# Mutating a Minibinder for Pseudouridine Synthase

The target is pseudouridine synthase from Candidatus Bathyarchaeota archaeon.

Target sequence: MIITDIQKIRSIANYQFGKGAGAILFDNNVKLVKSPATGRIRYIYDGLGNLIASIRSYDGLLALALEGGRRLLKSFPPLKLRVVVNDVAREYILRGNDVFSKFVVNADEYIRPGQEVIVIDKIDNLLAVGKSILAGYEMKYFKSGIAVKVRHHQESNLKS

Starting binder: DEEEDEAEDEADLAGLTDEERELGFGALRALGFDPEDPDDFAGMTEGQLVPFLAFVVEFLATQLDEASKRRVYQALLARYLRIIRRHARRAQ

Backbone model:
Amino acid sequence: MIITDIQKIRSIANYQFGKGAGAILFDNNVKLVKSPATGRIRYIYDGLGNLIASIRSYDGLLALALEGGRRLLKSFPPLKLRVVVNDVAREYILRGNDVFSKFVVNADEYIRPGQEVIVIDKIDNLLAVGKSILAGYEMKYFKSGIAVKVRHHQESNLKS
Amino acid sequence: DEEEDEAEDEADLAGLTDEERELGFGALRALGFDPEDPDDFAGMTEGQLVPFLAFVVEFLATQLDEASKRRVYQALLARYLRIIRRHARRAQ
């Protein structure tokens, strides 16, 4: 079997995020950056230079960047892979902070601990991407602690 | 001793006016935290608490002057830092 680099990263995404995720994340215009030391794929960019995802050296799975989260958010059905936070917490997260469980108003109940997730506000705006600490079904019921460790966040928006 | 803990936690608020206390607690509730339930805060680290409370008092910027914001910040910091440290000792 002959597997191109794009087919390889798409297969990882399908395993990690479900059928179709690879095509959603990685079109034919992606740019791959490999580690000079190992030759392994390290970073995946879109054609405009935005980071979509990186590959974790310790397990070979993807870590999402904001463009990756945006692509999944656009195509995934409602709530899938999402952690929804309250309106006041939105601005706290846009400062680059982690998601406390007390912020969570809804979540995809099928999220597993350690999984890459998308943090959104109540109207489905992307706030951040990161790694879940809790299972999705636990997030609304835990009294304290971190639900999501944020890796990348949207900038705090000072729009007028 | 839980009764002594509650008295200490309440004493941290003694320097606030009723309005300052109400607004500070209201901001915490808007974020999903019950300001009177120590379990809501016990899982924070000290490093998380500082930027969180800085955010809380900035949320109040249109309702409190700078001196009042500093008093609210300091009172809430003292209260929840004590709760976090107590929890860490008892979890050992």
């Amino acid at each position: 079997m002959i597997i191109t680099d794009i087919q390889k990263i798409r297969s990882i995404a399908n395993y990690q995020f479900g059928k179709g995720a690879g095509a959603i994340l990685f079109d034919n215009n992606v740019k791959l950056v490999k580690s000079p030391a190992t030759g392994r794929i390290r970073y995946i960019y879109d054609g405009l230079g935005n980071l979509i995802a990186s590959i974790r050296s310790y397990d070979g799975l993807l870590a999402l960047a904001l463009e990756g989260g945006r692509r999944l958010l656009k195509s995934f059905p409602p709530l899938k892979l999402r952690v929804v936070v309250n309106d006041v917490a939105r601005e706290y997260i846009l400062r680059g902070n982690d998601v406390f469980s007390k912020f969570v108003v809804n979540a995809d109940e099928y999220i597993r601990p350690g999984q890459e997730v998308i943090v959104i506000d109540k109207i489905d705006n992307l706030l951040a991407v990161g790694k879940s600490i809790l299972a999705g079904y636990e997030m609304k019921y835990f009294k304290s602690g971190i639900a999501v460790k944020v890796r990348h966040h949207q900038e705090s928006n000072l729009k007028s | 001793d839980e009764e002594e803990d509650e008295a200490e936690d309440e004493a941290d608020l003694a320097g606030l006016t009723d309005e300052e206390r109400e607004l500070g607690f209201g901001a915490l509730r808007a974020l999903g935290f019950d300001p009177e339930d120590p379990d809501d805060f016990a899982g924070m680290t000290e490093g998380q608490l500082v930027p969180f409370l800085a955010f809380v008092v900035e949320f109040l910027a249109t309702q409190l002057d700078e001196a009042s914001k500093r008093r609210v910040y300091q009172a809430l910091l003292a209260r929840y830092l004590r709760i976090i440290r107590r929890h860490a000792r008892r979890a050992q």

Every verdict on binding below comes from a computer's scoring of a modelled interface, and the structures are modelled too; nothing here is measured.

## F33L + D39L + F52L

Q: The first incumbent, meaning the best design so far, is the starting binder. What happens when its loop residues F33 and D39 and its helix 3 residue F52 all become leucine?

A: The set is predicted to be severely damaging, so the incumbent stays. Before the change, binder F33 rests against target F100, K102 and F103, and F52 against target Y92, F100 and F103. D39 touches target K143, and its backbone hydrogen-bonds to S144. Afterwards the model finds no trustworthy placement, so no new contacts can be read. One inference is that leucine, lacking an aromatic ring, replaces F52 poorly among the target's aromatic residues, but the step doesn't separate the three mutations.

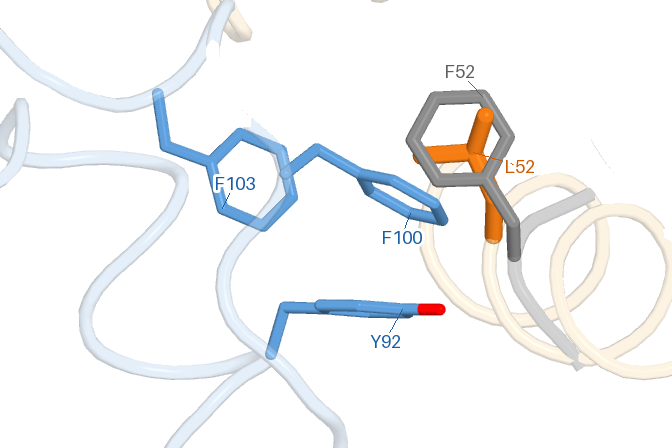
The F52L mutation laid onto the earlier design's pose, with the old side chain gray, the new one orange and target residues Y92, F100 and F103 blue. These views use one predicted model apiece and draw its polar contacts as dashes; the text follows the consensus of the predictions, so the two can differ.

## D39F + D40S + F55V + E58N

Q: Two neighboring loop acids change here, D39 to F and D40 to S, along with two helix 3 residues, F55 to V and E58 to N. How does this set fare?

A: It is predicted to be heavily damaging, and the incumbent is kept. In the incumbent, binder D40 forms salt bridges with target K102 and K143, F55 lies against target E91, Y92 and R95, and E58 only grazes R95. The variant gives no pose reliable enough to interpret. Losing D40's negative charge beside two lysines may contribute, though any of the four could be responsible.

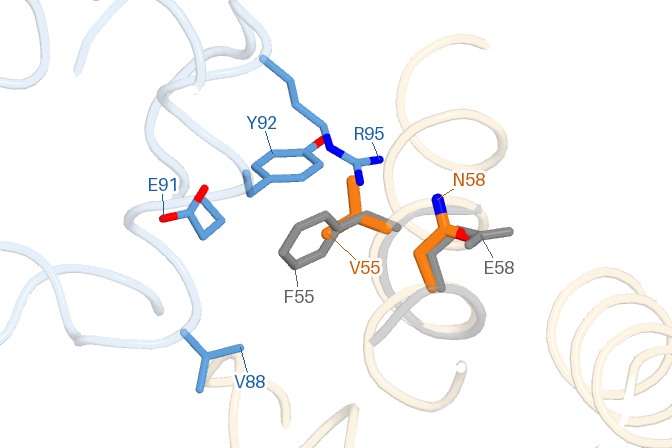
F55V and E58N laid onto the earlier design's pose, near target V88, E91, Y92 and R95.

## D12A + G24A + M44L + A54R

Q: Three of these mutations lie on the binder's helices, at D12, G24 and A54; the fourth, M44L, is in a loop. What is the effect?

A: This set is predicted to be advantageous, and the variant becomes the incumbent. Positions 12, 24 and 54 have no steady target contact before or after. L44 keeps M44's contact with target F100, one greasy side chain replacing another. The contacts therefore don't explain the gain.

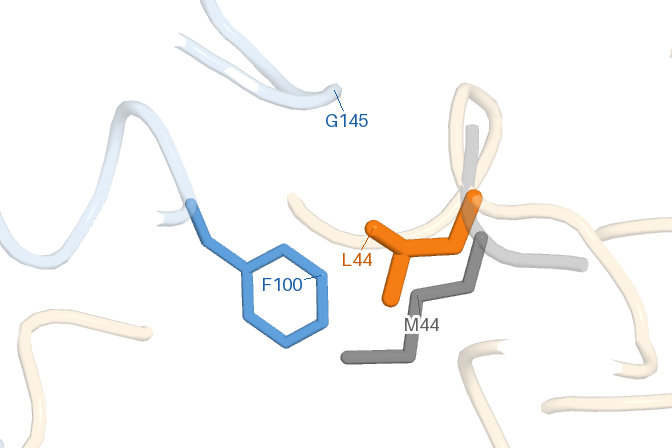
The M44L mutation, shown with target F100 and G145.

## Q48Y + F55L

Q: Both mutations are on helix 3: Q48 gains an aromatic ring and F55 loses one. What follows?

A: The pair is predicted to be strongly damaging, and the incumbent remains. Binder Q48 previously sits against target F100 and I146, while F55 covers E91, Y92 and R95. No dependable placement emerges for the variant. Leucine may fill F55's place poorly because it is smaller and not aromatic, but Q48Y could matter just as much.

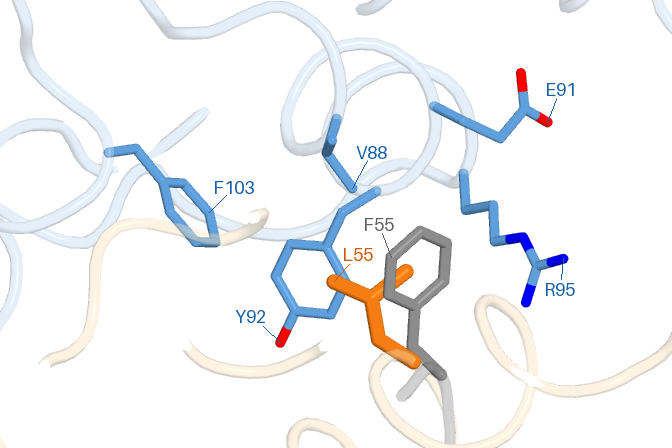
The F55L mutation laid onto the earlier design's pose, near target V88, E91, Y92, R95 and F103.

## L44M + F59Y

Q: Loop residue L44 returns to methionine, and F59 on helix 3 gains a hydroxyl group as tyrosine. Which way does the prediction go?

A: The pair is predicted to be advantageous and is carried forward. M44 still touches target F100, Y59 still touches target V88, and the unchanged F55 now reaches V88 as well. That extra contact may help, but the step can't say which mutation brings the benefit.

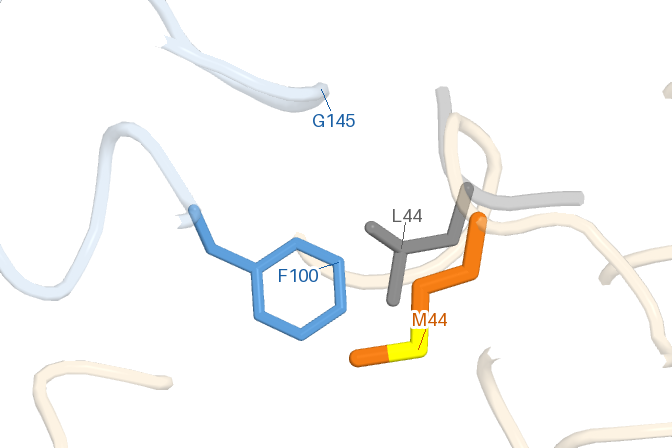
The L44M mutation, shown with target F100 and G145.

## A30P + F55Y + E58P

Q: Two prolines enter helices, A30P in helix 2 and E58P in helix 3, while F55 becomes tyrosine. Does the interface hold?

A: The set is predicted to be very damaging; the incumbent stays. P30 keeps its contact with target V88. The side chain of Y55 hydrogen-bonds to V88's backbone and still covers E91 and Y92, but loses R95, and P58 has no steady contact. Elsewhere, L31's backbone hydrogen bond to target N86 disappears, as do the salt bridges from D37 and D40 to K143. New contacts, such as Y59 with L158, don't compensate in the prediction. Proline generally disrupts helices, which may be part of the cause.

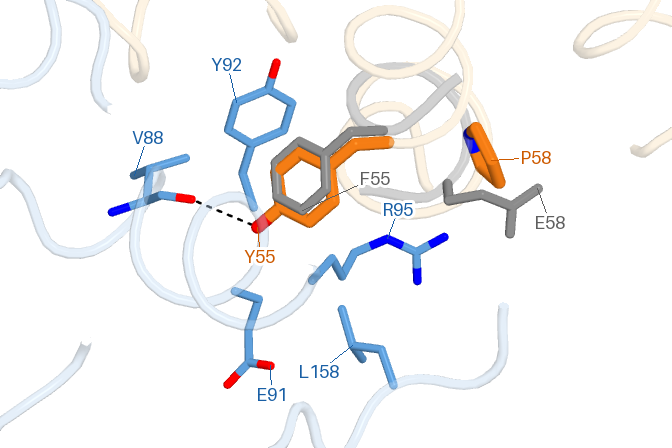
F55Y and E58P, shown with target V88, E91, Y92, R95 and L158.

## E10Q + Q48N

Q: On helix 1, E10 loses its charge; on helix 3, Q48 is shortened to asparagine. What does this do?

A: The pair is predicted to be advantageous and gives a new incumbent. Position 10 has no steady target contact in either design. N48 stays against target F100 but no longer reaches I146. Since the visible change is a lost contact, the modelled interface doesn't account for the improvement.

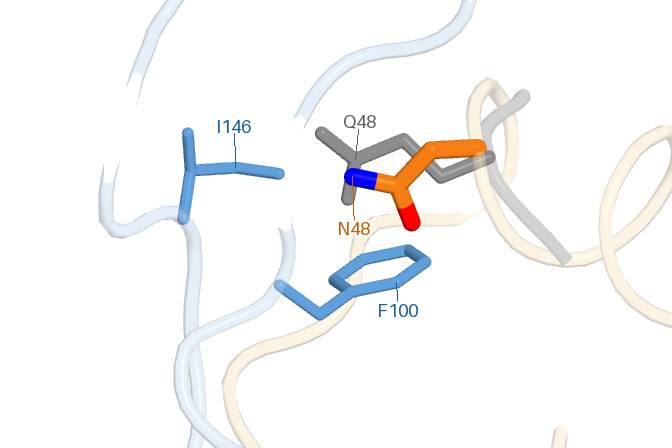
The Q48N mutation, shown with target F100 and I146.

## D39W + G43K

Q: Two loop positions receive large side chains, D39W and G43K. How is the result ranked?

A: The pair is predicted to be severely damaging, leaving the incumbent in place. W39 keeps its backbone hydrogen bond to target S144 but shifts its packing from K143 to S144. K43 loses the backbone hydrogen bond that G43 makes to S144, and the salt bridges from D37 and D40 to K143 vanish. A plausible reason is charge: together the mutations make the binder more positive near a target lysine.

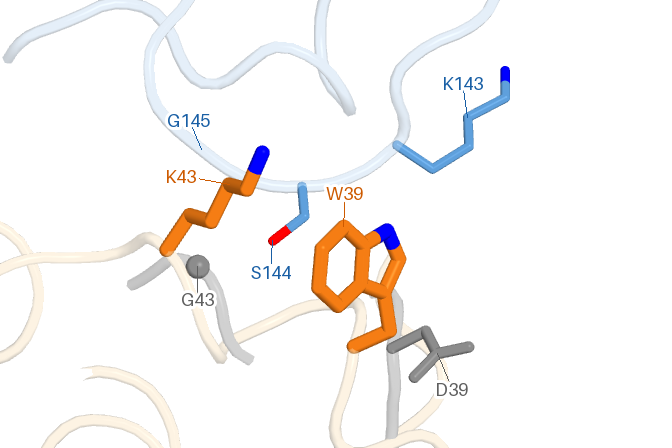
D39W and G43K, shown with target K143, S144 and G145.

## E19A + F33L + M44L

Q: E19 on helix 2 becomes alanine, while loop residues F33 and M44 both become leucine. What is the outcome?

A: The set is predicted to be advantageous and is carried forward. Position 19 has no steady target contact. L33 keeps target K102 and F103 but gives up F100, which L44 still touches. The salt bridges from D37 and D40 to K143 and G43's backbone hydrogen bond to S144 are also lost, so the contacts don't explain the gain. F33L appears earlier in a damaging set, so its company seems to matter.

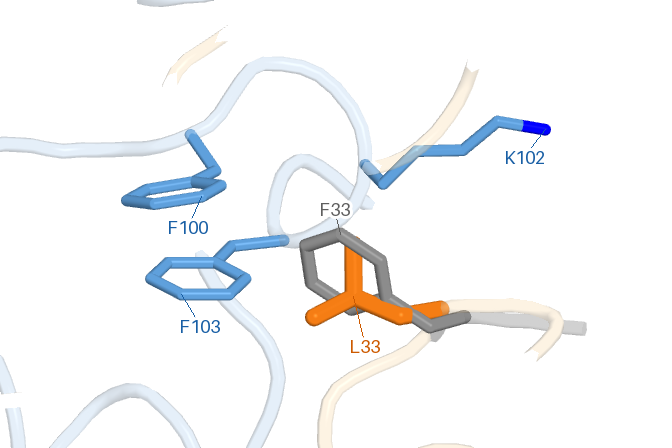
The F33L mutation, shown with target F100, K102 and F103.

## L33F + F52Y + F55L + E58I

Q: L33 in the loop returns to phenylalanine, and helix 3 takes three mutations: F52Y, F55L and E58I. What is the effect?

A: This set is predicted to be strongly damaging, and the incumbent stays. There, F52 touches target Y92, F55 covers V88, E91, Y92 and R95, and E58 forms a salt bridge with R95. The variant's pose is too uncertain to read. Isoleucine has no charge to pair with R95, a likely but unisolated contributor.

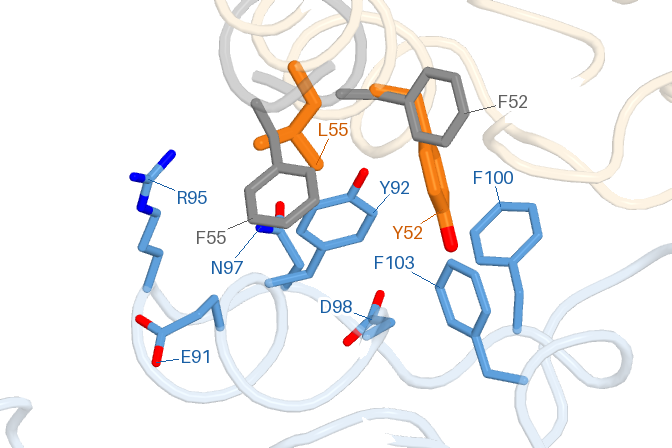
F55L and F52Y, shown mainly with target E91, Y92, R95, F100 and F103.

## D39F + A42N + L44I + E58R

Q: Three loop mutations, D39F, A42N and L44I, join E58R on helix 3. How does the design respond?

A: It is predicted to be badly damaging, so nothing is carried forward. In the incumbent, D39 and A42 only skim the target near S144, L44 rests on F100, and E58 pairs with R95. The model offers no pose firm enough to compare. E58R would replace attraction to R95 with repulsion between like charges, which may be one cause among the four.

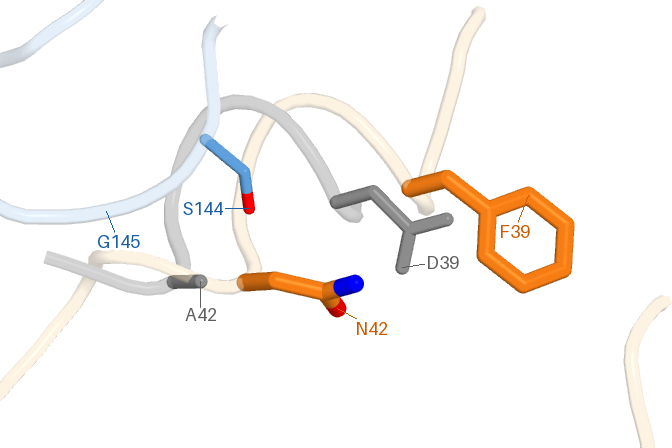
A42N and D39F laid onto the earlier design's pose, near target S144 and G145.

## G32F + D39Q + Y59L

Q: G32 in the loop gains a large ring, D39 becomes neutral, and Y59 on helix 3 becomes leucine. What does the prediction say?

A: The set is predicted to be severely damaging; the incumbent is unchanged. G32 lightly brushes target N86 and K102, D39 brushes S144, and Y59 rests on V88. No usable pose results from the mutations. Phenylalanine's bulk where glycine has no side chain is one possible reason, but the others aren't ruled out.

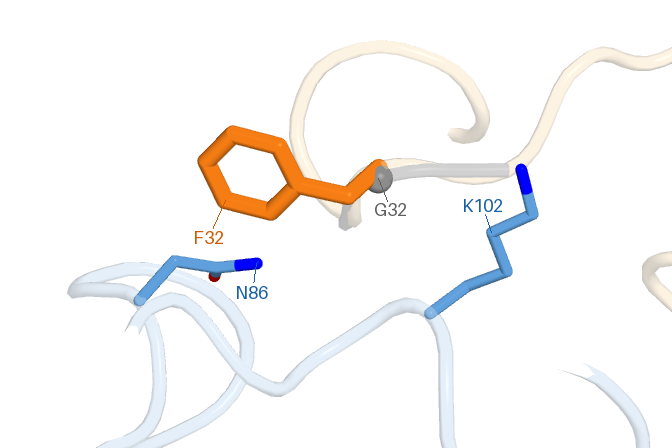
The G32F mutation laid onto the earlier design's pose, near target N86 and K102.

## A42H + E58Q

Q: A42 in the loop becomes histidine, and E58 on helix 3 becomes its neutral counterpart, glutamine. Is the pair accepted?

A: No. It is predicted to be plainly damaging, though less so than the sets that rank far below the incumbent. H42 has the same slight contact with target S144 and G145 as A42. Q58 replaces the salt bridge to target R95 with a hydrogen bond, while F52 gains contact with F100. The lost charge pairing is a reasonable suspect, but A42H is not excluded.

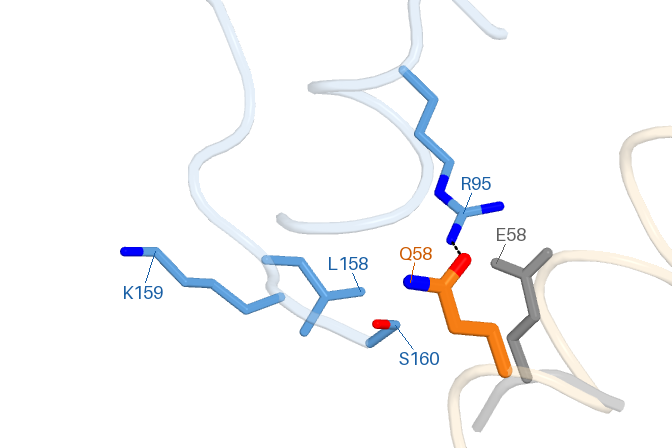
The E58Q mutation, shown with target R95, L158, K159 and S160.

## P51S + F55L

Q: On helix 3, P51 becomes serine and F55 becomes leucine. What happens?

A: The pair is predicted to be heavily damaging, and the incumbent remains. P51 makes only slight contact with target Y92 and N97, whereas F55 covers V88, E91, Y92 and R95. The model again gives no reliable placement. The smaller, non-aromatic leucine is the likelier weakness, though P51S is not tested alone.

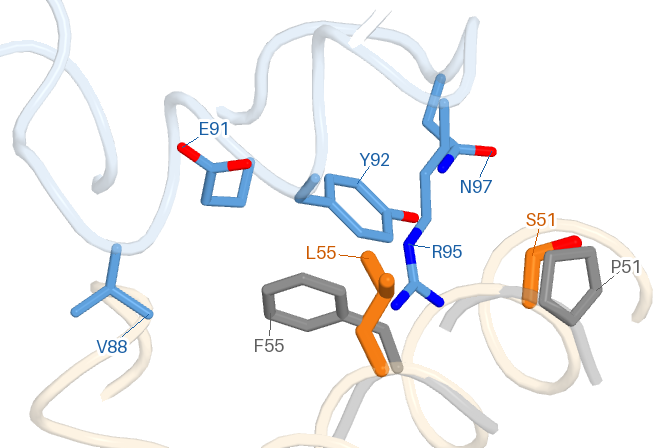
F55L and P51S laid onto the earlier design's pose, near target V88, E91, Y92, R95 and N97.

## E2D + L33F + L44M + R54A

Q: L33F, L44M and R54A restore starting residues, while E2D makes a small change on helix 1. Does the design benefit?

A: The set is predicted to be strongly damaging, so the incumbent stands. Yet contacts increase: F33 regains target F100 alongside K102 and F103, D37 regains its salt bridge with K143, G43 its backbone hydrogen bond to S144, and N48 its contact with F100. M44 still touches F100, and positions 2 and 54 have no steady contact. The contacts don't explain this result.

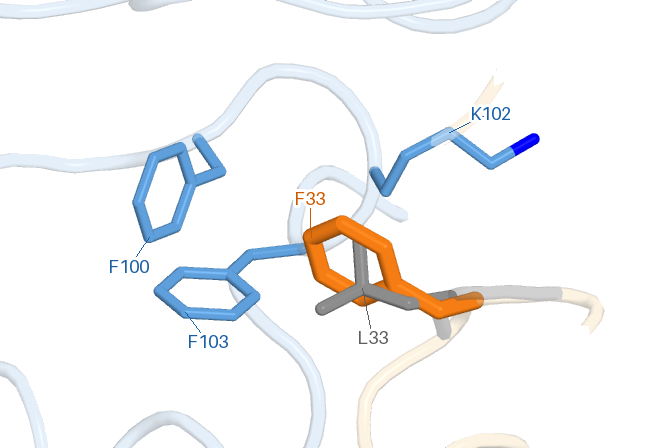
The L33F mutation, shown with target F100, K102 and F103.

## The Final Design

The last incumbent is the overall best, and it is predicted to be far better than the start. It carries E10Q + D12A + E19A + G24A + F33L + M44L + Q48N + A54R + F59Y.

Final binder: DEEEDEAEDQAALAGLTDAERELAFGALRALGLDPEDPDDFAGLTEGNLVPFLRFVVEYLATQLDEASKRRVYQALLARYLRIIRRHARRAQ

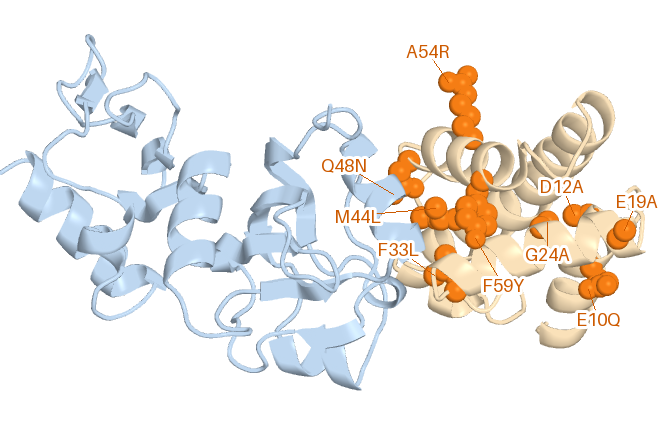
The whole final complex, with the target pale blue, the binder pale orange and the side chains that differ from the start as orange spheres.

## What This Target Wants from a Binder

The predictions favor a helix 3 face built on F52, F55, E58 and Y59. F55 covers target V88, E91, Y92 and R95; V, L and Y there appear only in damaging sets. F52 meets Y92, and neither L nor Y appears there in a successful set. At 58, a negative charge facing R95 is favored: N, P, I, R and Q all fall in damaging sets. Y59 on V88 arrives in an advantageous pair, while L appears there only in a damaging one.

From helix 2 and the loop, small A30 and greasy L31 meet the V88 region, and L33 lies by K102 and F103. L33 is a tentative preference, since F33L has mixed results in different company. At 44, both L and M serve against F100. An acid at D40 suits K102.

The predictions advise against replacing D39, adding bulk at G32 or G43, and placing proline at 30 or 58. These warnings stay provisional because the mutations were always grouped. Finally, more contacts don't guarantee a better prediction: the salt bridges to K143 disappear in an advantageous step, and one returns in a damaging one.